User: A tryptophan sits on a helix beside an edge strand in this target, an acylphosphatase from Alphaproteobacteria. How does the starting minibinder meet that site?

Target: MTADPLTVHVLIEGRVQGVGYRAWCAGEAEDRALAGWVRNLSSGGVEAVFSGPSDTVVDMLDVLWHGPSLARVNLVKDLEPVEPCSGAFEVRDTA

Starting binder: QIFRLGDGEILIIIRRPDGDNVRVYFYYLMPDGRIIFMIFNRENPTEEDLREMLERFLRKVRERQ

Co-folded model of the target and the binder:
């Protein structure tokens, strides 16, 4: 249980596109002062990076399951590590 | 549950009920500081469901190594 910095790169699967998930995710990350970004993937999921204090990042991973009312998250898993982010949380274009 | 696997590797499994669903967190902590994880949400999971989740997670861990 440490406040050491942590960066996670994640794939979020489920009914997560077309339901306002990216905007919701960005709002929750901003409320927690996390850096990073979120975007849709053409393959159907949502990809995100969260950088910040480790306890805050871990809490954010649990928050991802709530989503806006039409969202349904089935799986969250890590992707290959990325460099830490800084600055404001961003919504990025679909990739 | 926390499993120390030798060589400094740690497997963590957390089950959290949420209504009819159970959210299952798998974390694998590497000695070099890397963390591999998968988190599932399943309605009324059976023991077989939980075994399949673990098997899928351990496959991911092996592929990442």
């Amino acid at each position: 249980m440490t406040a050491d910095p942590l960066t996670v790169h994640v794939l979020i699967e489920g009914r997560v596109q077309g339901v306002g998930y990216r905007a919701w995710c960005a709002g929750e990350a901003e409320d927690r002062a996390l850096a990073g970004w979120v975007r849709n993937l053409s393959s159907g999921g949502v990809e995100a990076v969260f950088s910040g204090p480790s306890d805050t990042v871990v809490d954010m991973l649990d928050v991802l399951w709530h989503g806006p009312s039409l969202a349904r998250v089935n799986l969250v898993k890590d992707l290959e590590p990325v460099e830490p982010c800084s600055g404001a949380f961003e919504v990025r274009d679909t990739a | 549950q926390i499993f120390r696997l030798g060589d400094g590797e740690i497997l963590i499994i957390i089950r959290r009920p949420d209504g009819d669903n159970v959210r299952v967190y798998f974390y694998y902590l590497m000695p070099d500081g890397r963390i591999i994880f998968m988190i599932f949400n399943r309605e009324n999971p059976t023991e077989e469901d939980l075994r399949e989740m673990l098997e899928r997670f351990l496959r991911k861990v092996r592929e990442r190594q």

Expert: Its fourth strand pairs with the target's edge, binder Phe37, Ile39 and Asn41 making backbone hydrogen bonds to target Asp78, Val76 and Asn74. Binder Arg23, Ile39 and Asn41 lie against the target's tryptophan, Trp65, while the binder's helix reaches target Asp78 and Glu80. Every structure and binding verdict here is computed, not measured.

User: Each round mutates the parent, the best binder so far. True or false: Tyr25 to Lys, Lys60 to Phe and Arg64 to Asn together would cost some binding.

Expert: True, predicted binding falls. In the parent, Tyr25 on the third strand hydrogen-bonds to target Asp62. On the helix, Lys60 and Arg64 form salt bridges with target Asp78, and Arg64 also with Glu80. The variant cannot be placed reliably, and no one mutation can be blamed.

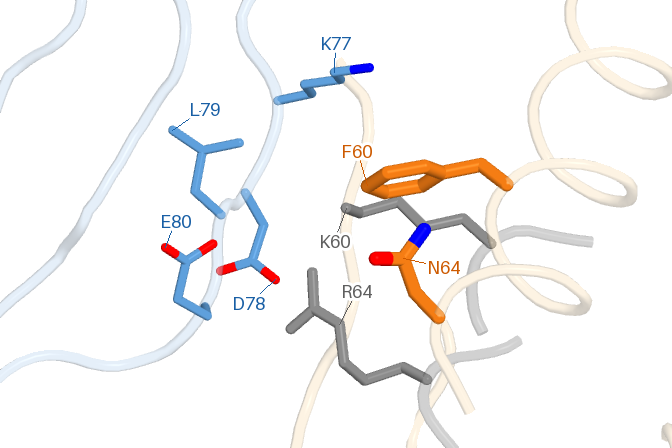
Lys60 to Phe and Arg64 to Asn near target Lys77 through Glu80, with old side chains gray, new ones orange and target residues blue. The close-ups each come from a single predicted structure, whose polar contacts are dashed; the description keeps to bonds found in a majority of the models.

User: Tag the Arg23 to Trp variant: better, worse or tie.

Expert: Worse, and by a wide predicted margin. Binder Arg23, on the third strand, rests against target Trp65. A bulky, rigid indole may not fit where flexible arginine does, though there is no dependable model of the new contacts.

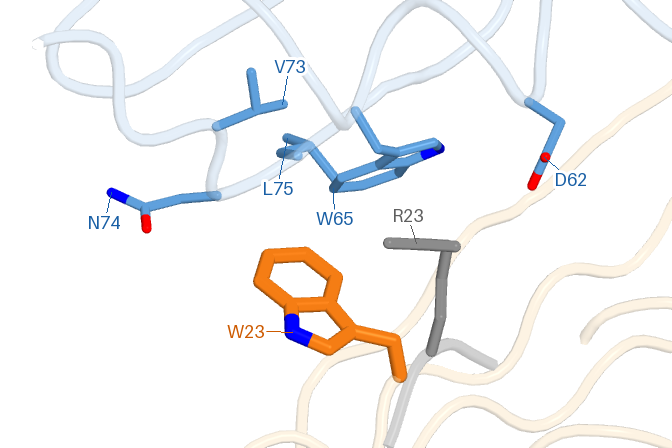
Arg23 to Trp near target Asp62, Trp65 and Asn74.

User: What happens to binding with Met38 to Gln?

Expert: It is predicted to drop sharply. Binder Met38, on the pairing strand, lies against target Leu75 and Lys77. The variant's position is uncertain, but a polar amide plausibly makes a poor partner for leucine and the hydrocarbon stem of lysine.

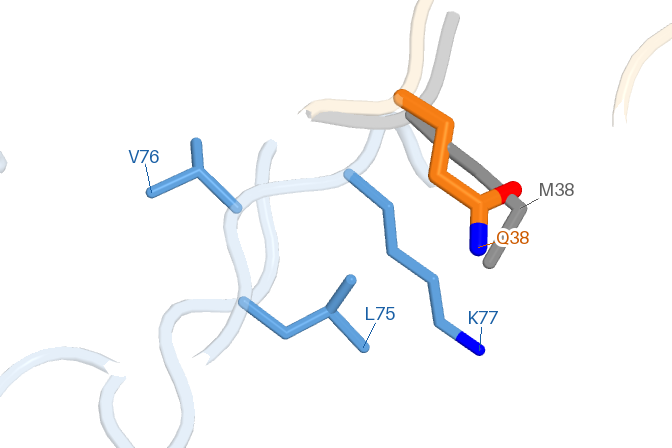
Met38 to Gln beside target Leu75, Val76 and Lys77.

User: True or false: Lys60 to His would weaken binding.

Expert: False; the predicted gain is large, and this becomes the parent. On the binder's helix, histidine keeps lysine's hydrogen bond to the backbone of target Asp78, trades the salt bridge for a hydrogen bond to its side chain, and adds packing against target Lys77. A compact, mostly neutral ring may suit that positive neighbor better. Elsewhere, binder Phe37 loses target Leu61, and binder Arg64 swaps its Glu80 salt bridge for a bond to the target's Leu79 backbone.

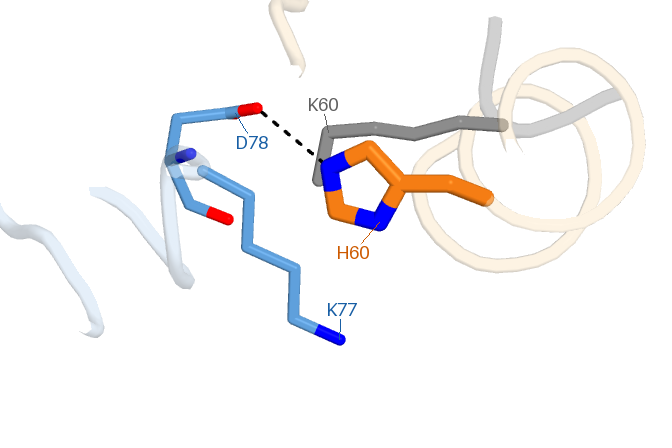
Lys60 to His beside target Lys77 and Asp78.

User: Better, worse or tie for Asn21 to Asp?

Expert: Better, by prediction, so it is carried forward. Binder Asn21, on the third strand, has no lasting target contact, whereas aspartate forms a salt bridge with target Arg72. Bridges also appear from binder Arg56 to target Glu13 and binder Arg64 to target Glu80, so the benefit may be partly indirect.

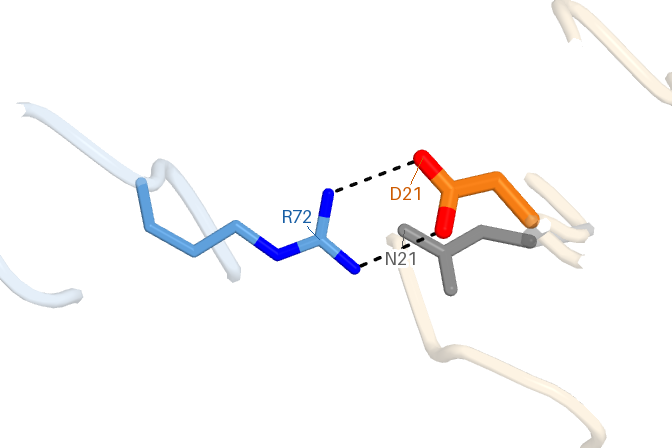
Asn21 to Asp beside target Arg72.

User: What does Ile39 to Ala do to binding?

Expert: It is expected to stay put, and the parent keeps isoleucine. Alanine still touches target Trp65 and pairs with the backbone of target Val76, suggesting that this strand position needs little side chain.

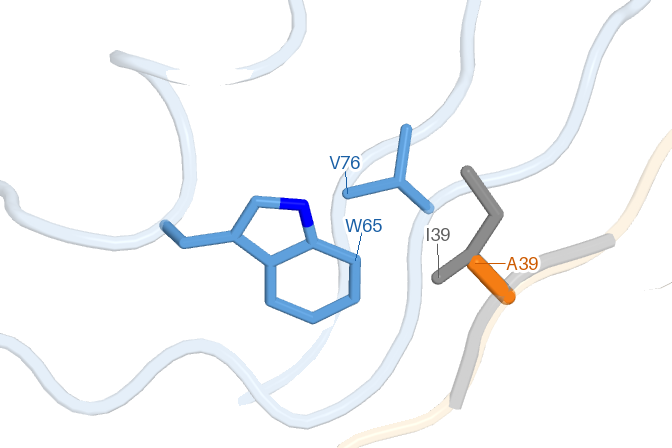
Ile39 to Ala beside target Trp65 and Val76.

User: True or false: Arg23 to Val would cost some binding.

Expert: True, modelled binding declines. Valine still touches target Trp65, and binder Tyr25 and Ile35 gain contacts with target Asp62 and Val8, respectively. However, binder His60 loses target Lys77 and the Asp78 backbone, and binder Arg56 loses its salt bridge. The short, branched side chain may let the binder settle differently, at the helix's expense.

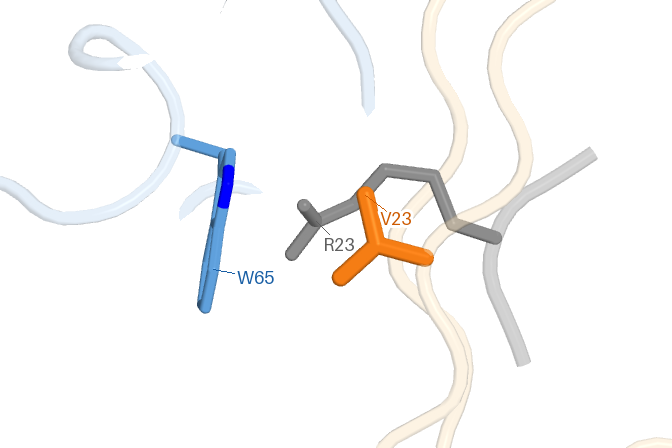
Arg23 to Val beside target Trp65.

User: Which tag fits Asp18 to Arg: better, worse or tie?

Expert: A predicted tie, so the parent stands. Neither side chain at this binder loop position makes steady contact with the target, which probably explains why reversing the charge matters so little.

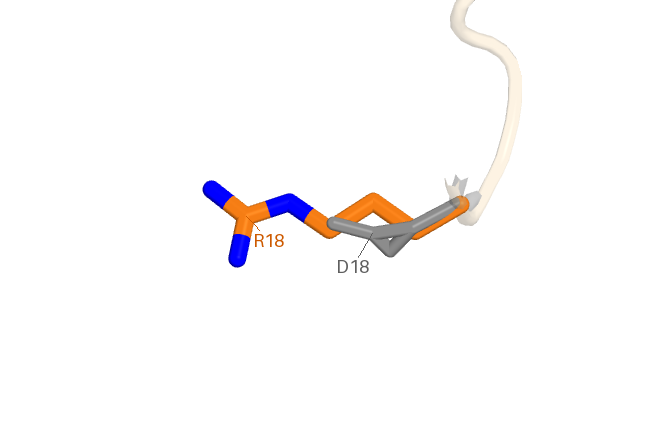
Asp18 to Arg, with no target residue near enough to draw.

User: What happens with Arg23 to Gln, Phe40 to Ser and His60 to Gln together?

Expert: Computed binding falls steeply. Binder Gln23 only grazes target Trp65, and Ser40 on the pairing strand merely brushes target Leu75, where phenylalanine sits snugly. Binder Gln60 preserves the hydrogen bonds to target Asp78. Lost packing at positions 23 and 40 is a plausible cause, though the mutations are not separated.

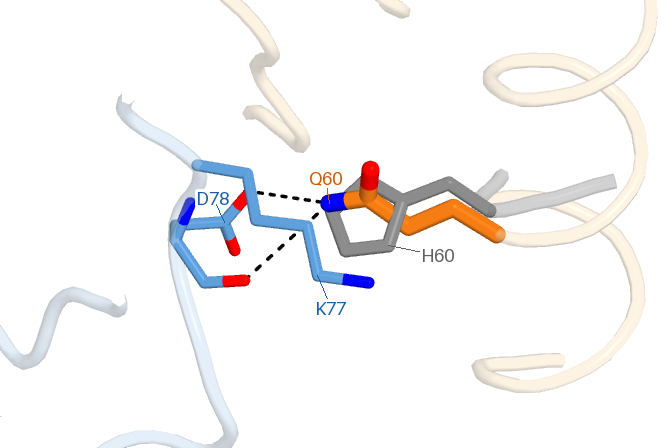
His60 to Gln beside target Lys77 and Asp78.

User: True or false: combining Asp21 to Asn, Ile36 to Leu and Arg64 to Leu would reduce binding.

Expert: True, the prediction is a loss. Binder Asn21 gives up the bridge to target Arg72, and Leu64 touches target Asp78 through Glu80 without arginine's charge pairing. On the fourth strand, Leu36 makes fuller contact with target Asp78, and binder Arg34 reaches target Pro81. The added packing apparently fails to offset the combined polar losses, or Leu36 carries its own cost.

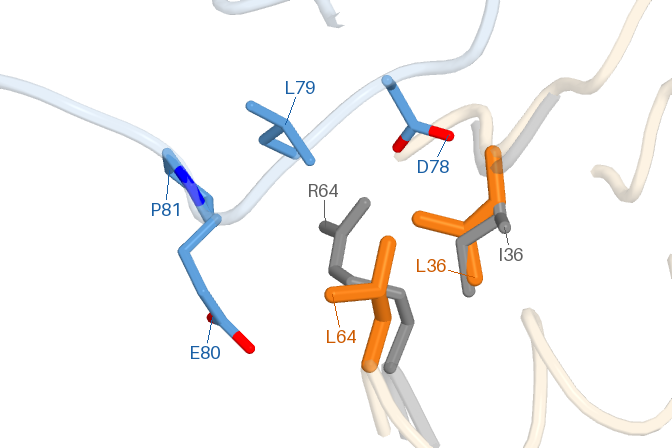
Arg64 to Leu and Ile36 to Leu near target Asp78 through Pro81.

User: Tag Arg64 to Ile alone: better, worse or tie.

Expert: Tie, as modelled, and arginine stays. Isoleucine lies against target Asp78 and Leu79 but forms no salt bridges or side-chain hydrogen bonds. Those interactions seem dispensable here, perhaps because water competes for charged groups at an interface's rim.

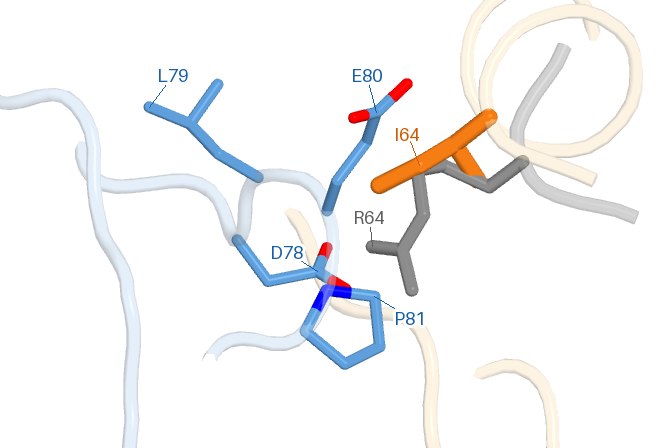
Arg64 to Ile near target Asp78 through Pro81.

User: Where does binding go with Asp21 to Gly, Asn41 to Ser and His60 to Tyr?

Expert: It is predicted to go down. Binder Gly21 loses target Arg72, while Ser41 keeps asparagine's contacts with target Trp65 and Asn74. Binder Tyr60 holds target Lys77 and the Asp78 backbone but loses the bond to that aspartate's side chain. Either loss could matter, as could glycine loosening a strand.

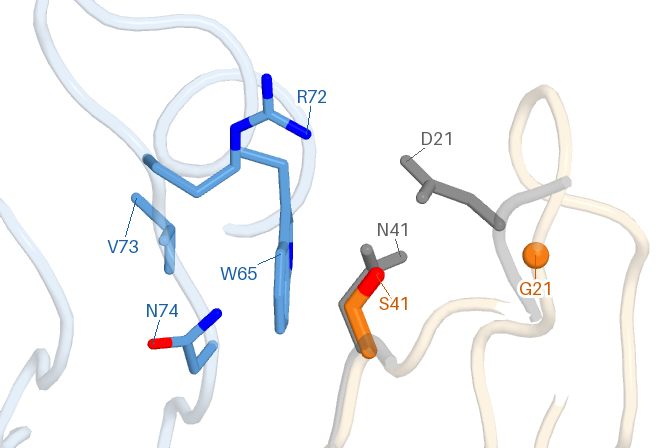
Asn41 to Ser and Asp21 to Gly near target Trp65, Arg72 and Asn74.

User: True or false: Met38 to Trp would cost some binding.

Expert: True, and the computed loss is large. Tryptophan still meets target Leu75 and Lys77, but binder Phe40 loses Leu75, His60 loses Lys77, and Arg56 loses target Glu13. Despite new contacts with target Val8, Asp62 and Asp78, the big ring seems to crowd its neighbors off their partners.

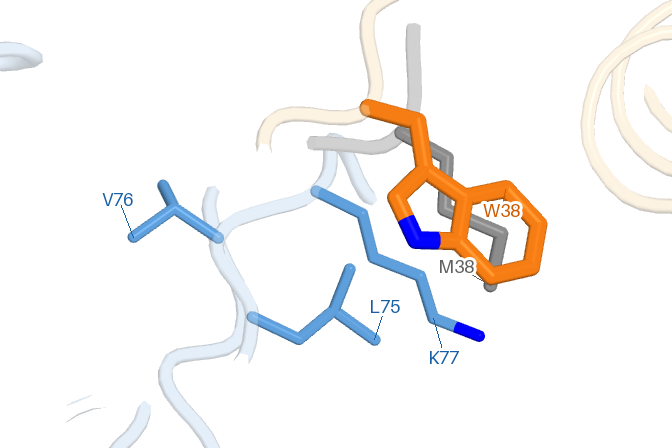
Met38 to Trp beside target Leu75, Val76 and Lys77.

User: Better, worse or tie for Gln1 to Met, Phe37 to Trp and Ile39 to Ala?

Expert: Better in the prediction, and all three enter the parent. Binder position 1 has no steady target contact either way, and Ala39 keeps isoleucine's partners. Binder Trp37, like phenylalanine, lies against target Val10, Val76, Lys77 and Asp78. Binder Arg23 gains a salt bridge to target Asp62, and Arg64 a bond to the target's Asp78 backbone. A larger ring may fill the space better, perhaps helped by the smaller Ala39, but no variant isolates that effect.

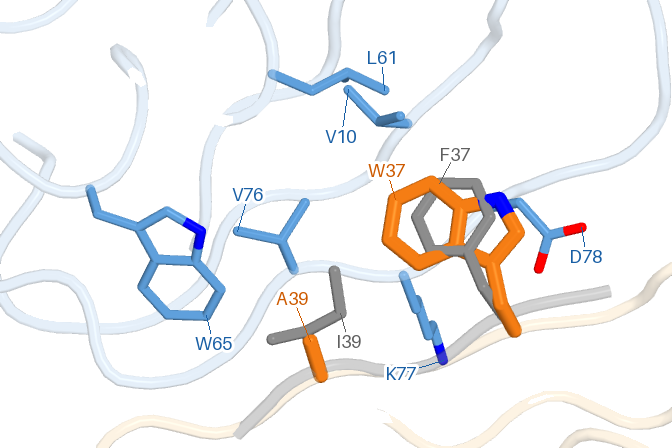
Phe37 to Trp and Ile39 to Ala near target Val10, Trp65, Val76 and Asp78.

User: What happens to binding with Asn41 to Gln?

Expert: It is expected to hold level, leaving the parent unchanged. The longer amide still touches target Trp65, and the bond to target Asn74 runs through the backbone, which either residue supplies.

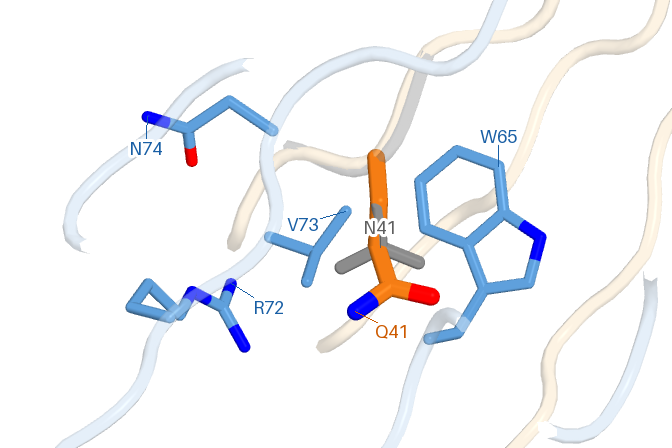
Asn41 to Gln near target Trp65 and Asn74.

User: True or false: Asp21 to Asn alone would weaken this parent's binding.

Expert: False; predicted binding is retained, though the parent keeps aspartate. The salt bridge to target Arg72 disappears. The contacts do not explain why aspartate helps an earlier parent yet is dispensable in this one.

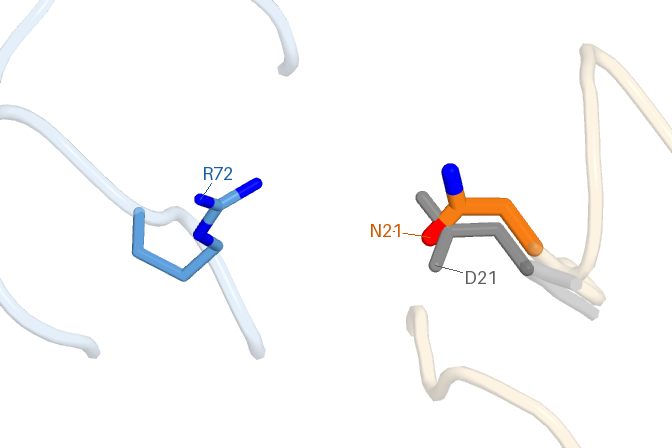
Asp21 to Asn beside target Arg72.

User: Tag Trp37 to Phe, Met38 to Trp and Phe40 to Met together: better, worse or tie.

Expert: Worse, with a large predicted drop and no trustworthy placement. In the parent, these strand residues cover target Val10 and Leu75 through Asp78. Binder Trp38 is a suspect, given its earlier result alone, but the other mutations may contribute.

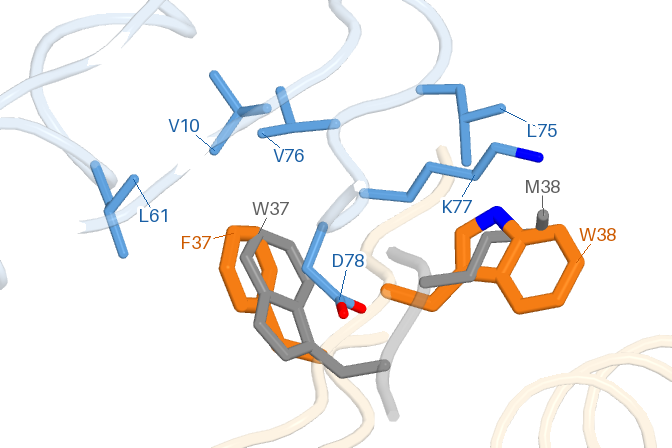
Trp37 to Phe and Met38 to Trp near target Val10, Leu61 and Leu75 through Asp78.

User: What becomes of binding with Arg64 to Ala?

Expert: It stays about the same in the model, so the parent stands. Alanine gives up all of arginine's steady contacts with target Asp78, Leu79 and Glu80. Together with the isoleucine result, this suggests that a well-connected residue can contribute little.

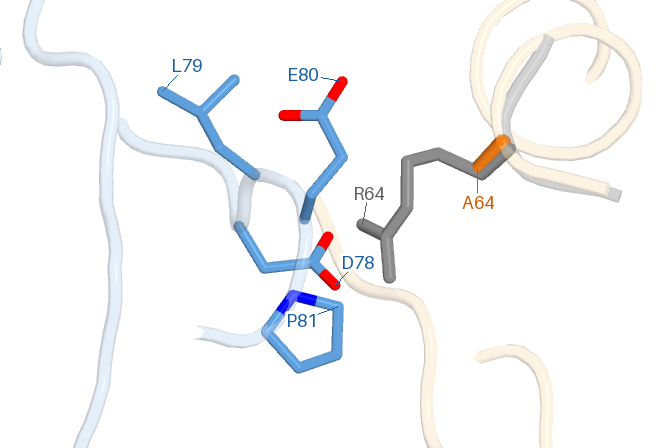
Arg64 to Ala near target Asp78 through Pro81.

User: True or false: Met38 to Trp would cost binding in the parent that carries Trp37.

Expert: True, predicted binding falls, and methionine stays. The ring keeps target Leu75 and Lys77, but binder Trp37 and His60 both lose Lys77, and His60 loses its bond to the target's Asp78 backbone. Binder Arg56 also sits near the like charge of target Lys77. Crowding is again a reasonable inference.

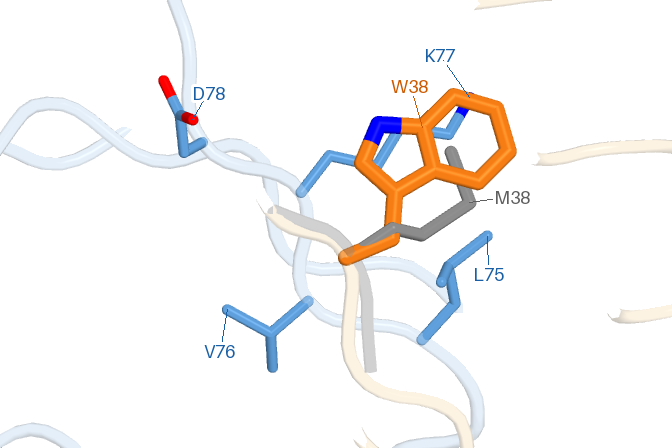
Met38 to Trp beside target Leu75 through Asp78.

User: Which design comes out best overall?

Expert: The one carrying Gln1 to Met, Asn21 to Asp, Phe37 to Trp, Ile39 to Ala and Lys60 to His. It is predicted to bind far better than the start, with a confidently modelled interface.

Final binder: MIFRLGDGEILIIIRRPDGDDVRVYFYYLMPDGRIIWMAFNRENPTEEDLREMLERFLRHVRERQ

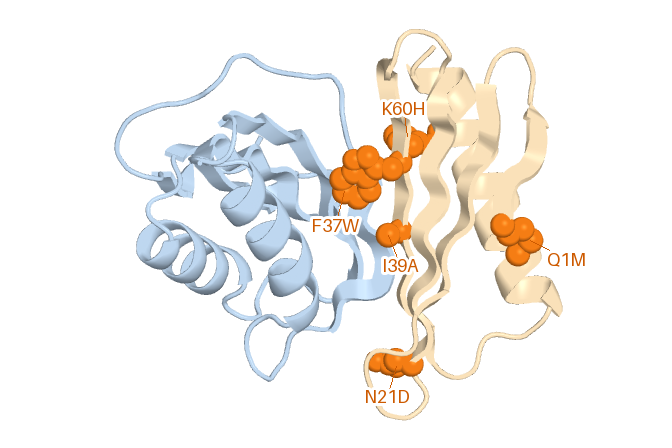
The whole final complex, with the target pale blue, the binder pale orange and side chains that differ from the start as orange spheres.

User: What does this target want from a binder?

Expert: The predictions favor a strand paired with target Asn74, Val76 and Asp78. Along it, the best binder has an aromatic ring at 37 against target Val10, slender, nonpolar methionine at 38, and phenylalanine at 40 over target Leu75. Off the strand, they favor histidine at 60, touching target Lys77 while hydrogen-bonding to Asp78, and arginine at 23, long enough to lie on target Trp65 and reach Asp62.

Aspartate at binder position 21 helps in some settings, while 18, 39, 41 and 64 tolerate the single mutations tried. The predictions argue against a polar amide or bulky ring at 38, against tryptophan or valine at 23 and, less certainly, against shrinking 40.